Interviewer: The target is hemolysin XhlA from Enterobacteriaceae: MSSRRSQSSYDEYALDSRVARMESDISYIKRDITELKSDIKEVRDDIDKIRTTDFRIMFGALITTALGLAGLMARGFHWF

The starting minibinder is: SEAAAKEALGEAADNAAGVEATSDDPKEKIGAHESVLTAEKNFAAATTDPKKKKILQKLAKKSQKVINLHKVRKKMLEEEKEQEKEKENHN

A model of the two together, with the target as the first chain:
Amino acid sequence: MSSRRSQSSYDEYALDSRVARMESDISYIKRDITELKSDIKEVRDDIDKIRTTDFRIMFGALITTALGLAGLMARGFHWF
Amino acid sequence: SEAAAKEALGEAADNAAGVEATSDDPKEKIGAHESVLTAEKNFAAATTDPKKKKILQKLAKKSQKVINLHKVRKKMLEEEKEQEKEKENHN
Repeated sequence: MSSRRSQSSYDEYALDSRVARMESDISYIKRDITELKSDIKEVRDDIDKIRTTDFRIMFGALITTALGLAGLMARGFHWF
Repeated sequence: SEAAAKEALGEAADNAAGVEATSDDPKEKIGAHESVLTAEKNFAAATTDPKKKKILQKLAKKSQKVINLHKVRKKMLEEEKEQEKEKENHN
């Protein structure tokens, strides 16, 4: 961004819009994580109601998906 | 066949669990979970059991959400590397 001919409110408004979009993206991500945790529990309950020979494979797929989520939460937003 | 689709899901899930245990590279994690998603969709299409089909479709939706979150993490890591380059250039 150039010198302070940006006293124009338009340049300030553009920066405020970028910050608002970033905050909305973060809020959306938090909501998605919360819903995914709840959805994984629901699918687990659905699998528990099945008494088929395929139970092990579907449960394994659920566990793998939960590991993917757990890895994100453990390594999450404090990366190094 | 349903049996083949089931075995493919088991293999994809085992591979993705291994990648999660050994890798911190979001590109590798995205690829592994995309393979799980594909296998879940294929198994859902191959089975005639409506209960299995419904559960596999829910699993596929959750796998897609995990993939999307890993893509966001990849983007954030790329932004962090760009900021580190700018700090080095100011020194």

Designer: Nothing here is measured; both structures and outcomes are computed predictions.

Interviewer: Binder E20, in helix 1, touches target L67 and G68; M76, in helix 3, touches target F77. Does E20L with M76Y compromise recognition?

Designer: No, predicted recognition is essentially unaffected. L20 keeps the same partners, while Y76 meets target M22 and hydrogen-bonds to D25, without evident benefit. The start remains the parent sequence.

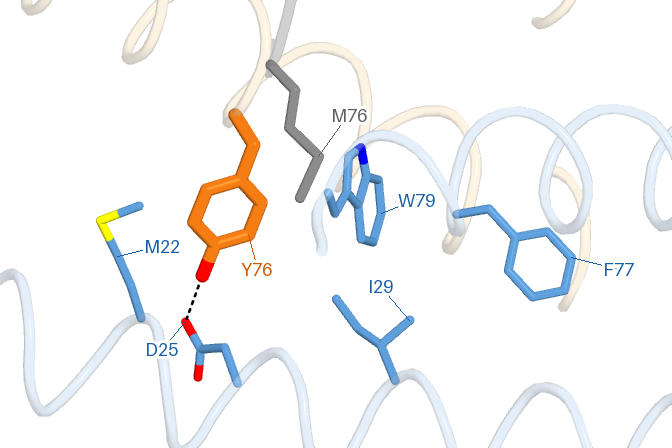
M76Y near target M22, D25 and F77, with the old side chain gray, the new orange and target residues blue. These views use one predicted model apiece and draw its polar contacts as dashes; only those that persist from model to model count as bonds in the text.

Interviewer: Binder A13 makes a backbone hydrogen bond to target T64; K29, in helix 2, sits near the like-charged target R75. If the parent sequence acquires A13V and K29L, which way does binding move?

Designer: Probably nowhere; the prediction stays flat. V13 touches target G60 and A61, and L29 meets target R75 without repulsion, but neither edit is kept.

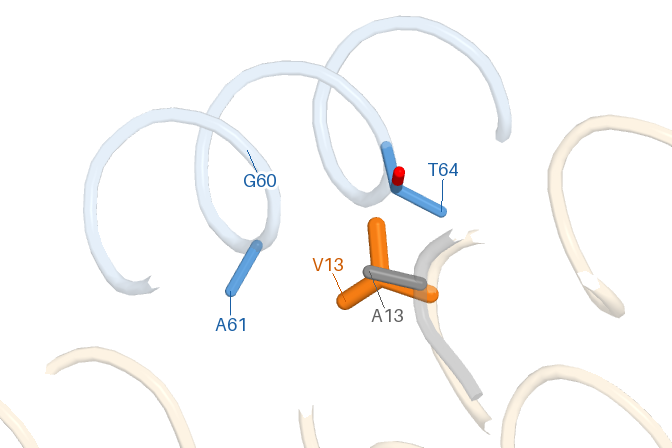
A13V beside target G60, A61 and T64.

Interviewer: Binder S63, in helix 3, hydrogen-bonds to target T65. Is S63A, together with A13M beside target T64, an improvement?

Designer: Yes, a predicted improvement, and both carry forward. M13 spans target I57, G60 and A61, while A63 loses the hydrogen bond. Methionine's longer reach may help, though neither edit is tested alone.

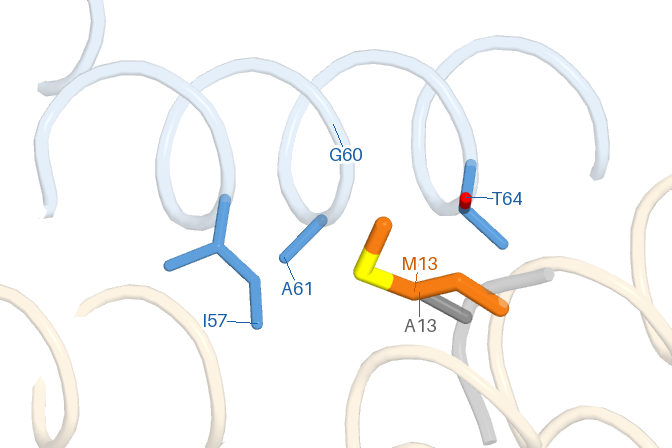
A13M beside target I57, G60 and A61.

Interviewer: Binder M13 covers that patch, and R73, in helix 3, touches target L72. True or false: M13N with R73S strengthens binding.

Designer: False; predicted binding is essentially unchanged, so the parent sequence stays. N13 hydrogen-bonds to the target's I57 backbone, and S73 touches target W79. Reaching I57 by either chemistry may suffice.

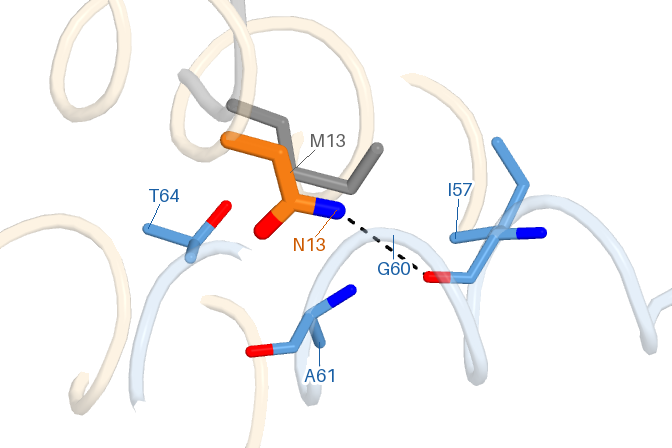
M13N beside target I57, G60 and A61.

Interviewer: In helix 3, K62 touches target L36 and V43 and salt-bridges D39. Binder H70 touches target L72 and hydrogen-bonds to G68's backbone. Would K62M with H70Y make a stronger or weaker binder?

Designer: Stronger, by prediction, and both are kept. M62 gives up the salt bridge but adds target I40, L62 and T65. Y70 hydrogen-bonds to the target backbone at both G68 and L72. Flexible, nonpolar methionine plausibly suits its largely hydrophobic surroundings, although tyrosine may contribute too.

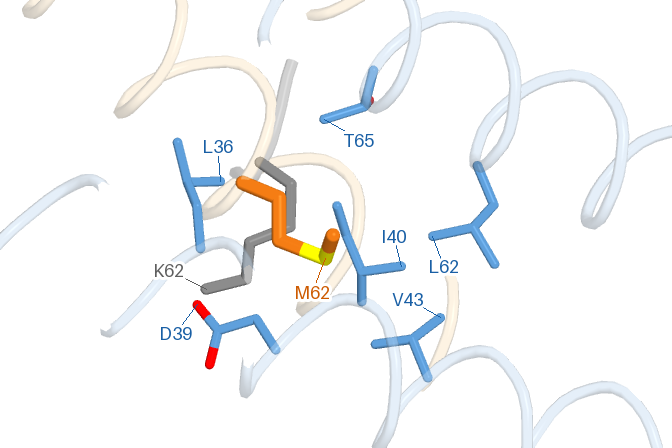
K62M among target L36, D39, I40, V43 and L62.

Interviewer: Binder E40, in helix 2, grazes target A61; L59, in helix 3, nestles against target V43, M58, A61 and L62. Summarise the consequence of E40L with L59Y.

Designer: Greatly reduced predicted binding; both are dropped. L40 stays peripheral. Y59 adds hydrogen bonds to the target backbone, but binder I55 loses target I47 and M58, suggesting that the bulky ring disturbs neighbouring packing.

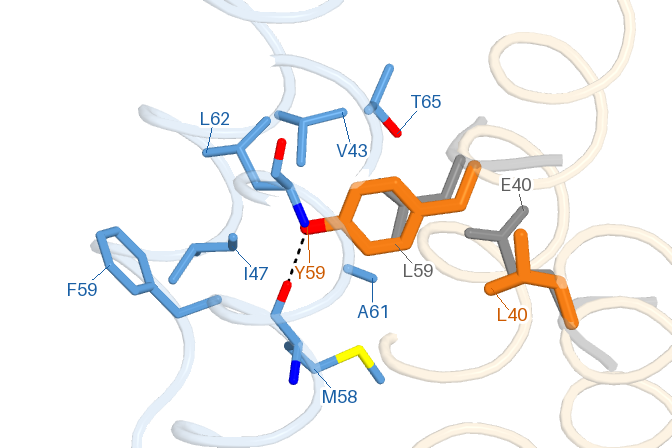
L59Y and E40L around target V43, M58, A61 and L62.

Interviewer: Binder V36, in helix 2, skims target T64; V66, in helix 3, touches target L36 and G68. Does V36L with V66L compromise recognition?

Designer: No, modelled recognition is about the same. Binder L36 settles against target T64, and L66 adds target T65 and L69. The extra bulk seems merely tolerated, and the parent sequence stands.

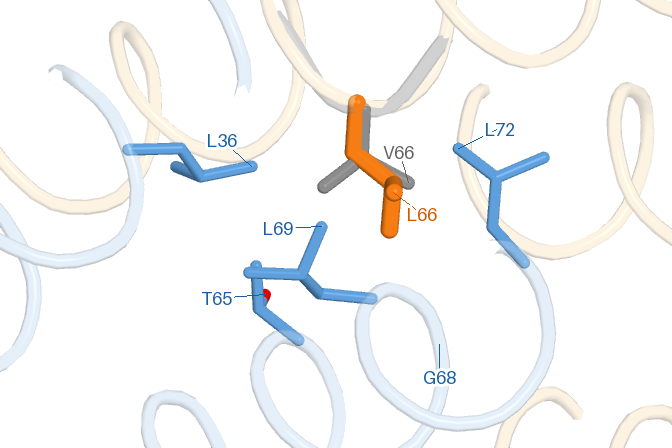
V66L among target L36, T65, G68 and L69.

Interviewer: Binder K29 still lies near target R75, while K65, in helix 3, salt-bridges target E35 and D39. With K29W and K65W, where would binding move?

Designer: Sharply downward in the prediction, so neither stays. W29 rests against target G71 and R75, and W65 against target E35 and L36. Both salt bridges vanish, and an uncharged ring is probably a poor substitute beside those acids.

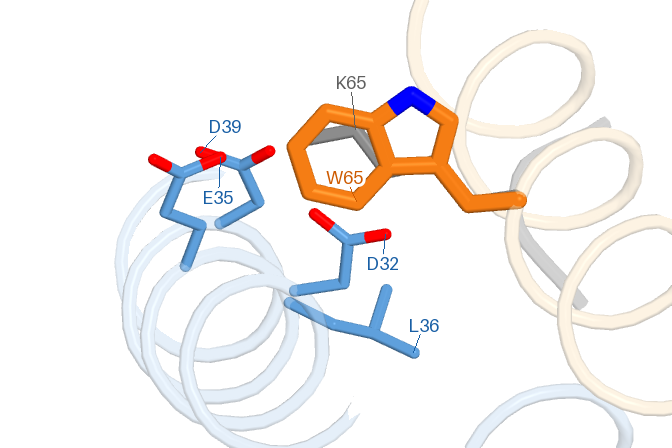
K65W beside target E35, L36 and D39.

Interviewer: Binder M13 reaches target I57; R73 now touches target G76 and F77 and hydrogen-bonds to R75's backbone. Is M13V with R73K an improvement?

Designer: No, a predicted regression, and it is discarded. The shorter V13 misses target I57, while K73 trades arginine's contacts for target L72. Either change could be responsible.

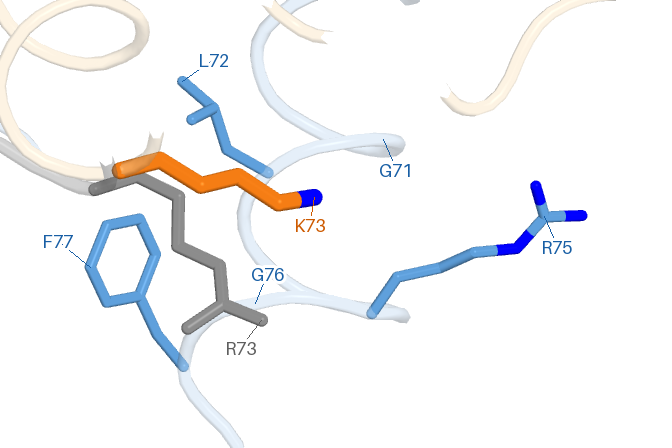
R73K near target L72, R75, G76 and F77.

Interviewer: Binder V72 touches target I29, and neighbouring R73 has those same contacts. True or false: V72I with R73I strengthens binding.

Designer: True, predicted binding improves, and both join the parent sequence. I72 reaches target D25 and Y28 as well as I29, while I73 leans on target R75. Slightly more hydrocarbon at 72 may fill the space between helices better, but the credit cannot be divided.

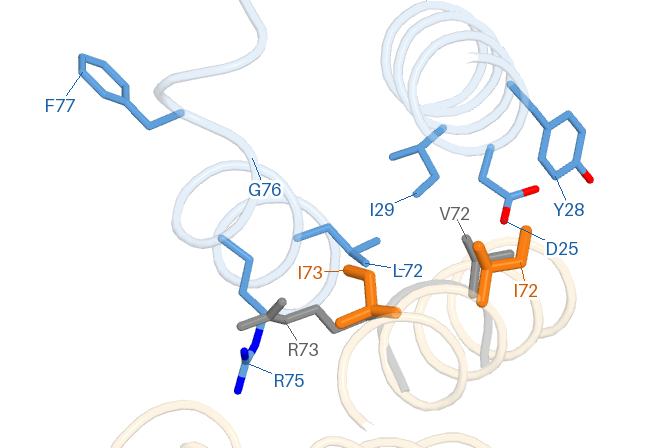
V72I and R73I near target D25, Y28, I29 and R75.

Interviewer: In helix 3, K51 has no steady partner, while L59 touches target V43, A61 and L62. Is K51Q with L59Y stronger or weaker?

Designer: Much weaker, as modelled, and not retained. Q51 hardly reaches the target. Y59 again hydrogen-bonds to the backbone of target M58 and L62, and binder I55 again loses target M58. The repetition points toward tyrosine fitting poorly.

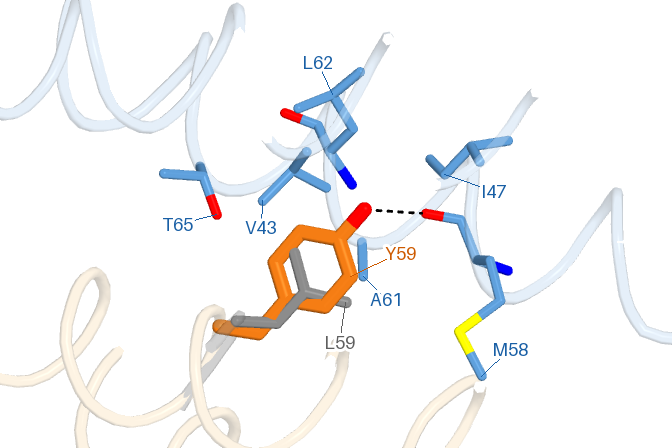
L59Y among target V43, M58, A61 and L62.

Interviewer: Binder L9, in helix 1, lies against target I57; F43, in helix 2, brushes target D54 and I57. Summarise the consequence of L9H with F43Y.

Designer: Greatly reduced computed binding, so both are dropped. Y43 meets target M58, but H9 only grazes target I57 and A61. Polar histidine probably covers that hydrophobic patch less well than leucine.

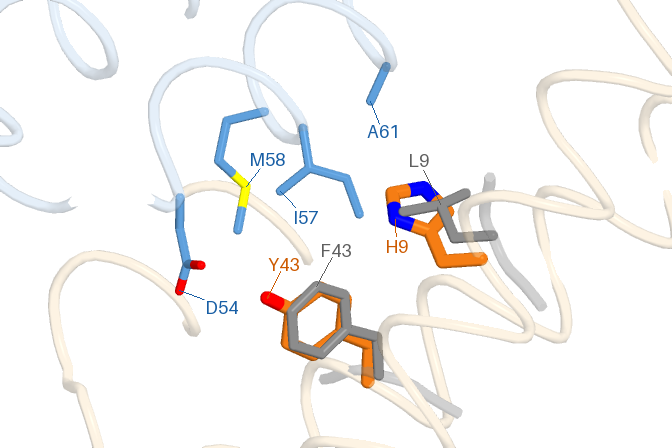
L9H and F43Y near target D54, I57, M58 and A61.

Interviewer: Binder D24, in a loop, makes a backbone hydrogen bond to target R75; H33, in helix 2, skims target T64 and G68. Does D24N with H33Q compromise recognition?

Designer: Yes, predicted recognition is compromised, and the parent sequence stays. Q33 remains marginal, while N24 loses the hydrogen bond. Removing negative charge near target R75 may also cost something.

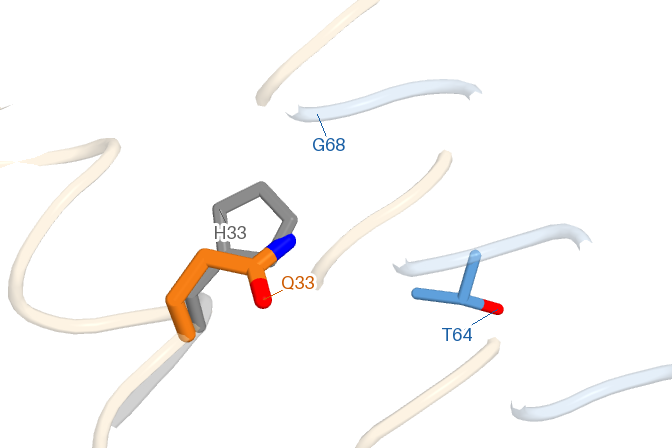
H33Q beside target T64 and G68.

Interviewer: Binder K29 now grazes target G71, and L59 sits against target V43, A61 and L62. Where would K29Q with L59N move binding?

Designer: Far downward, by prediction; neither is kept. Q29 just brushes target R75, and N59 scarcely reaches leucine's partners. Together with the tyrosine candidates, this suggests the site needs a medium-sized hydrophobic side chain.

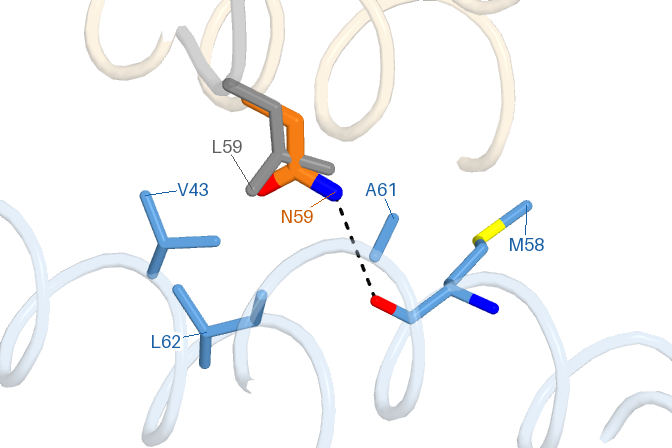
L59N among target V43, M58, A61 and L62.

Interviewer: Binder K6, in helix 1, salt-bridges target D54 and touches I57; binder F43 lightly contacts both. Is K6R with F43Y an improvement?

Designer: No, a predicted regression, so it is set aside. R6 keeps the salt bridge and Y43 hydrogen-bonds to target D54. These contacts don't explain the decline.

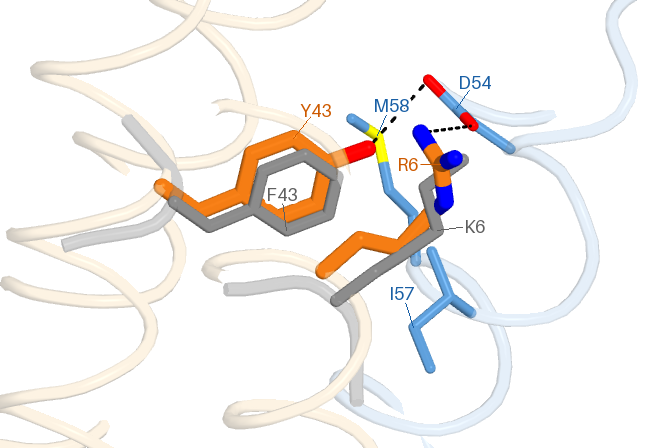
K6R and F43Y beside target D54, I57 and M58.

Interviewer: Binder M13 covers target I57, G60 and A61; binder L69, in helix 3, touches target I29, D32 and L72. True or false: M13A with L69F strengthens binding.

Designer: False; predicted binding gets much weaker, and both are discarded. A13 regains its backbone bond to target T64 but leaves methionine's patch, while F69 exchanges target I29 for I33. Lost coverage, an awkward ring or both could be responsible.

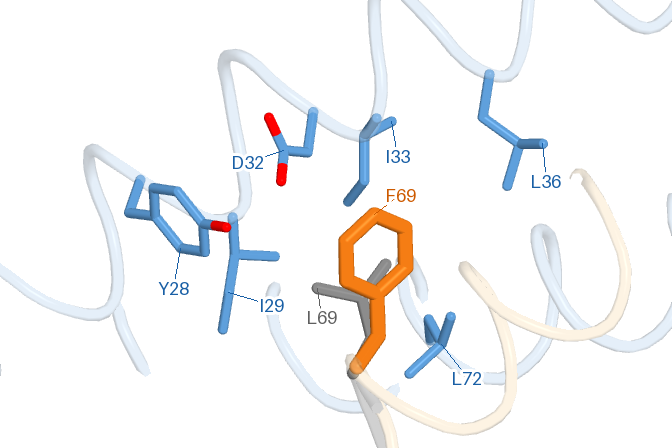
L69F among target I29, D32, I33 and L72.

Interviewer: Binder D14, in helix 1, has no steady target contact; Q83, in helix 3, hydrogen-bonds to target R18. Summarise the consequence of D14E with Q83M.

Designer: Enhanced predicted binding, and both are kept. E14 still lacks a partner, while M83 lies along target L15, R18 and M22. Extended hydrophobic packing is the likelier explanation, though no candidate isolates it.

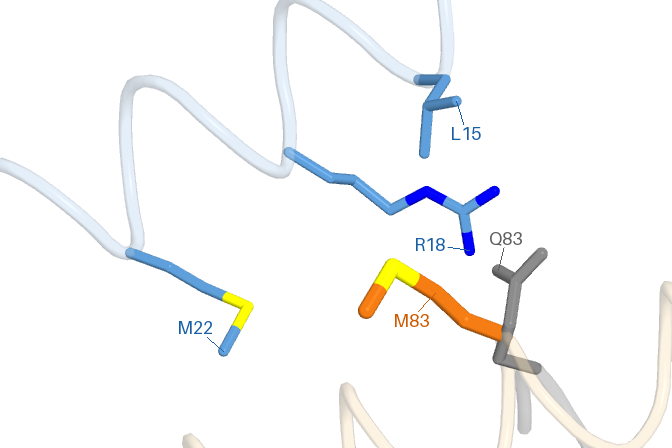
Q83M beside target L15, R18 and M22.

Interviewer: Which candidate is best overall?

Designer: The one carrying A13M, D14E, K62M, S63A, H70Y, V72I, R73I and Q83M, predicted to bind far better than the start: SEAAAKEALGEAMENAAGVEATSDDPKEKIGAHESVLTAEKNFAAATTDPKKKKILQKLAKMAQKVINLYKIIKKMLEEEKEMEKEKENHN

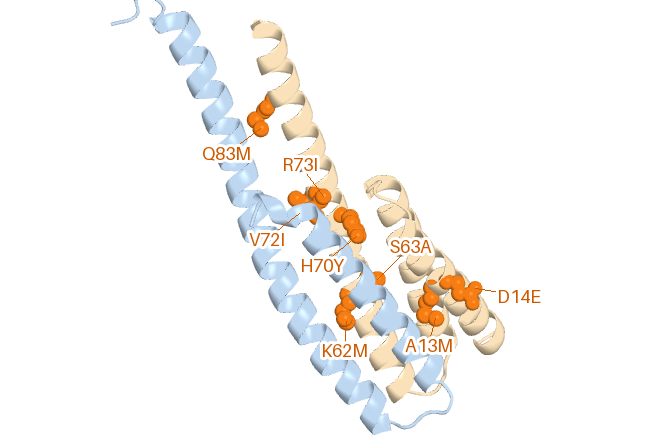
The final complex, with the target pale blue, the binder pale orange and changed side chains as orange spheres.

Interviewer: What does this target want from a binder?

Designer: The predictions favor a long hydrophobic face on binder helix 3: I55 and L59 around the target's V43, I47 and L62, then M62, V66, L69, I72, I73, M76 and M83, with Y70 hydrogen-bonding to the target backbone. Binder lysines 52, 58 and 65 flank that face and pair with target acids. On helix 1, they favor leucine at 9 and a side chain at 13 that reaches target I57.

Because the edits come in pairs, the cautions are inferences. The predictions disfavor tyrosine or asparagine at binder position 59, tryptophan replacing K65, histidine at 9 and alanine or valine at 13. Candidates carrying F43Y, L69F or D24N also fare worse.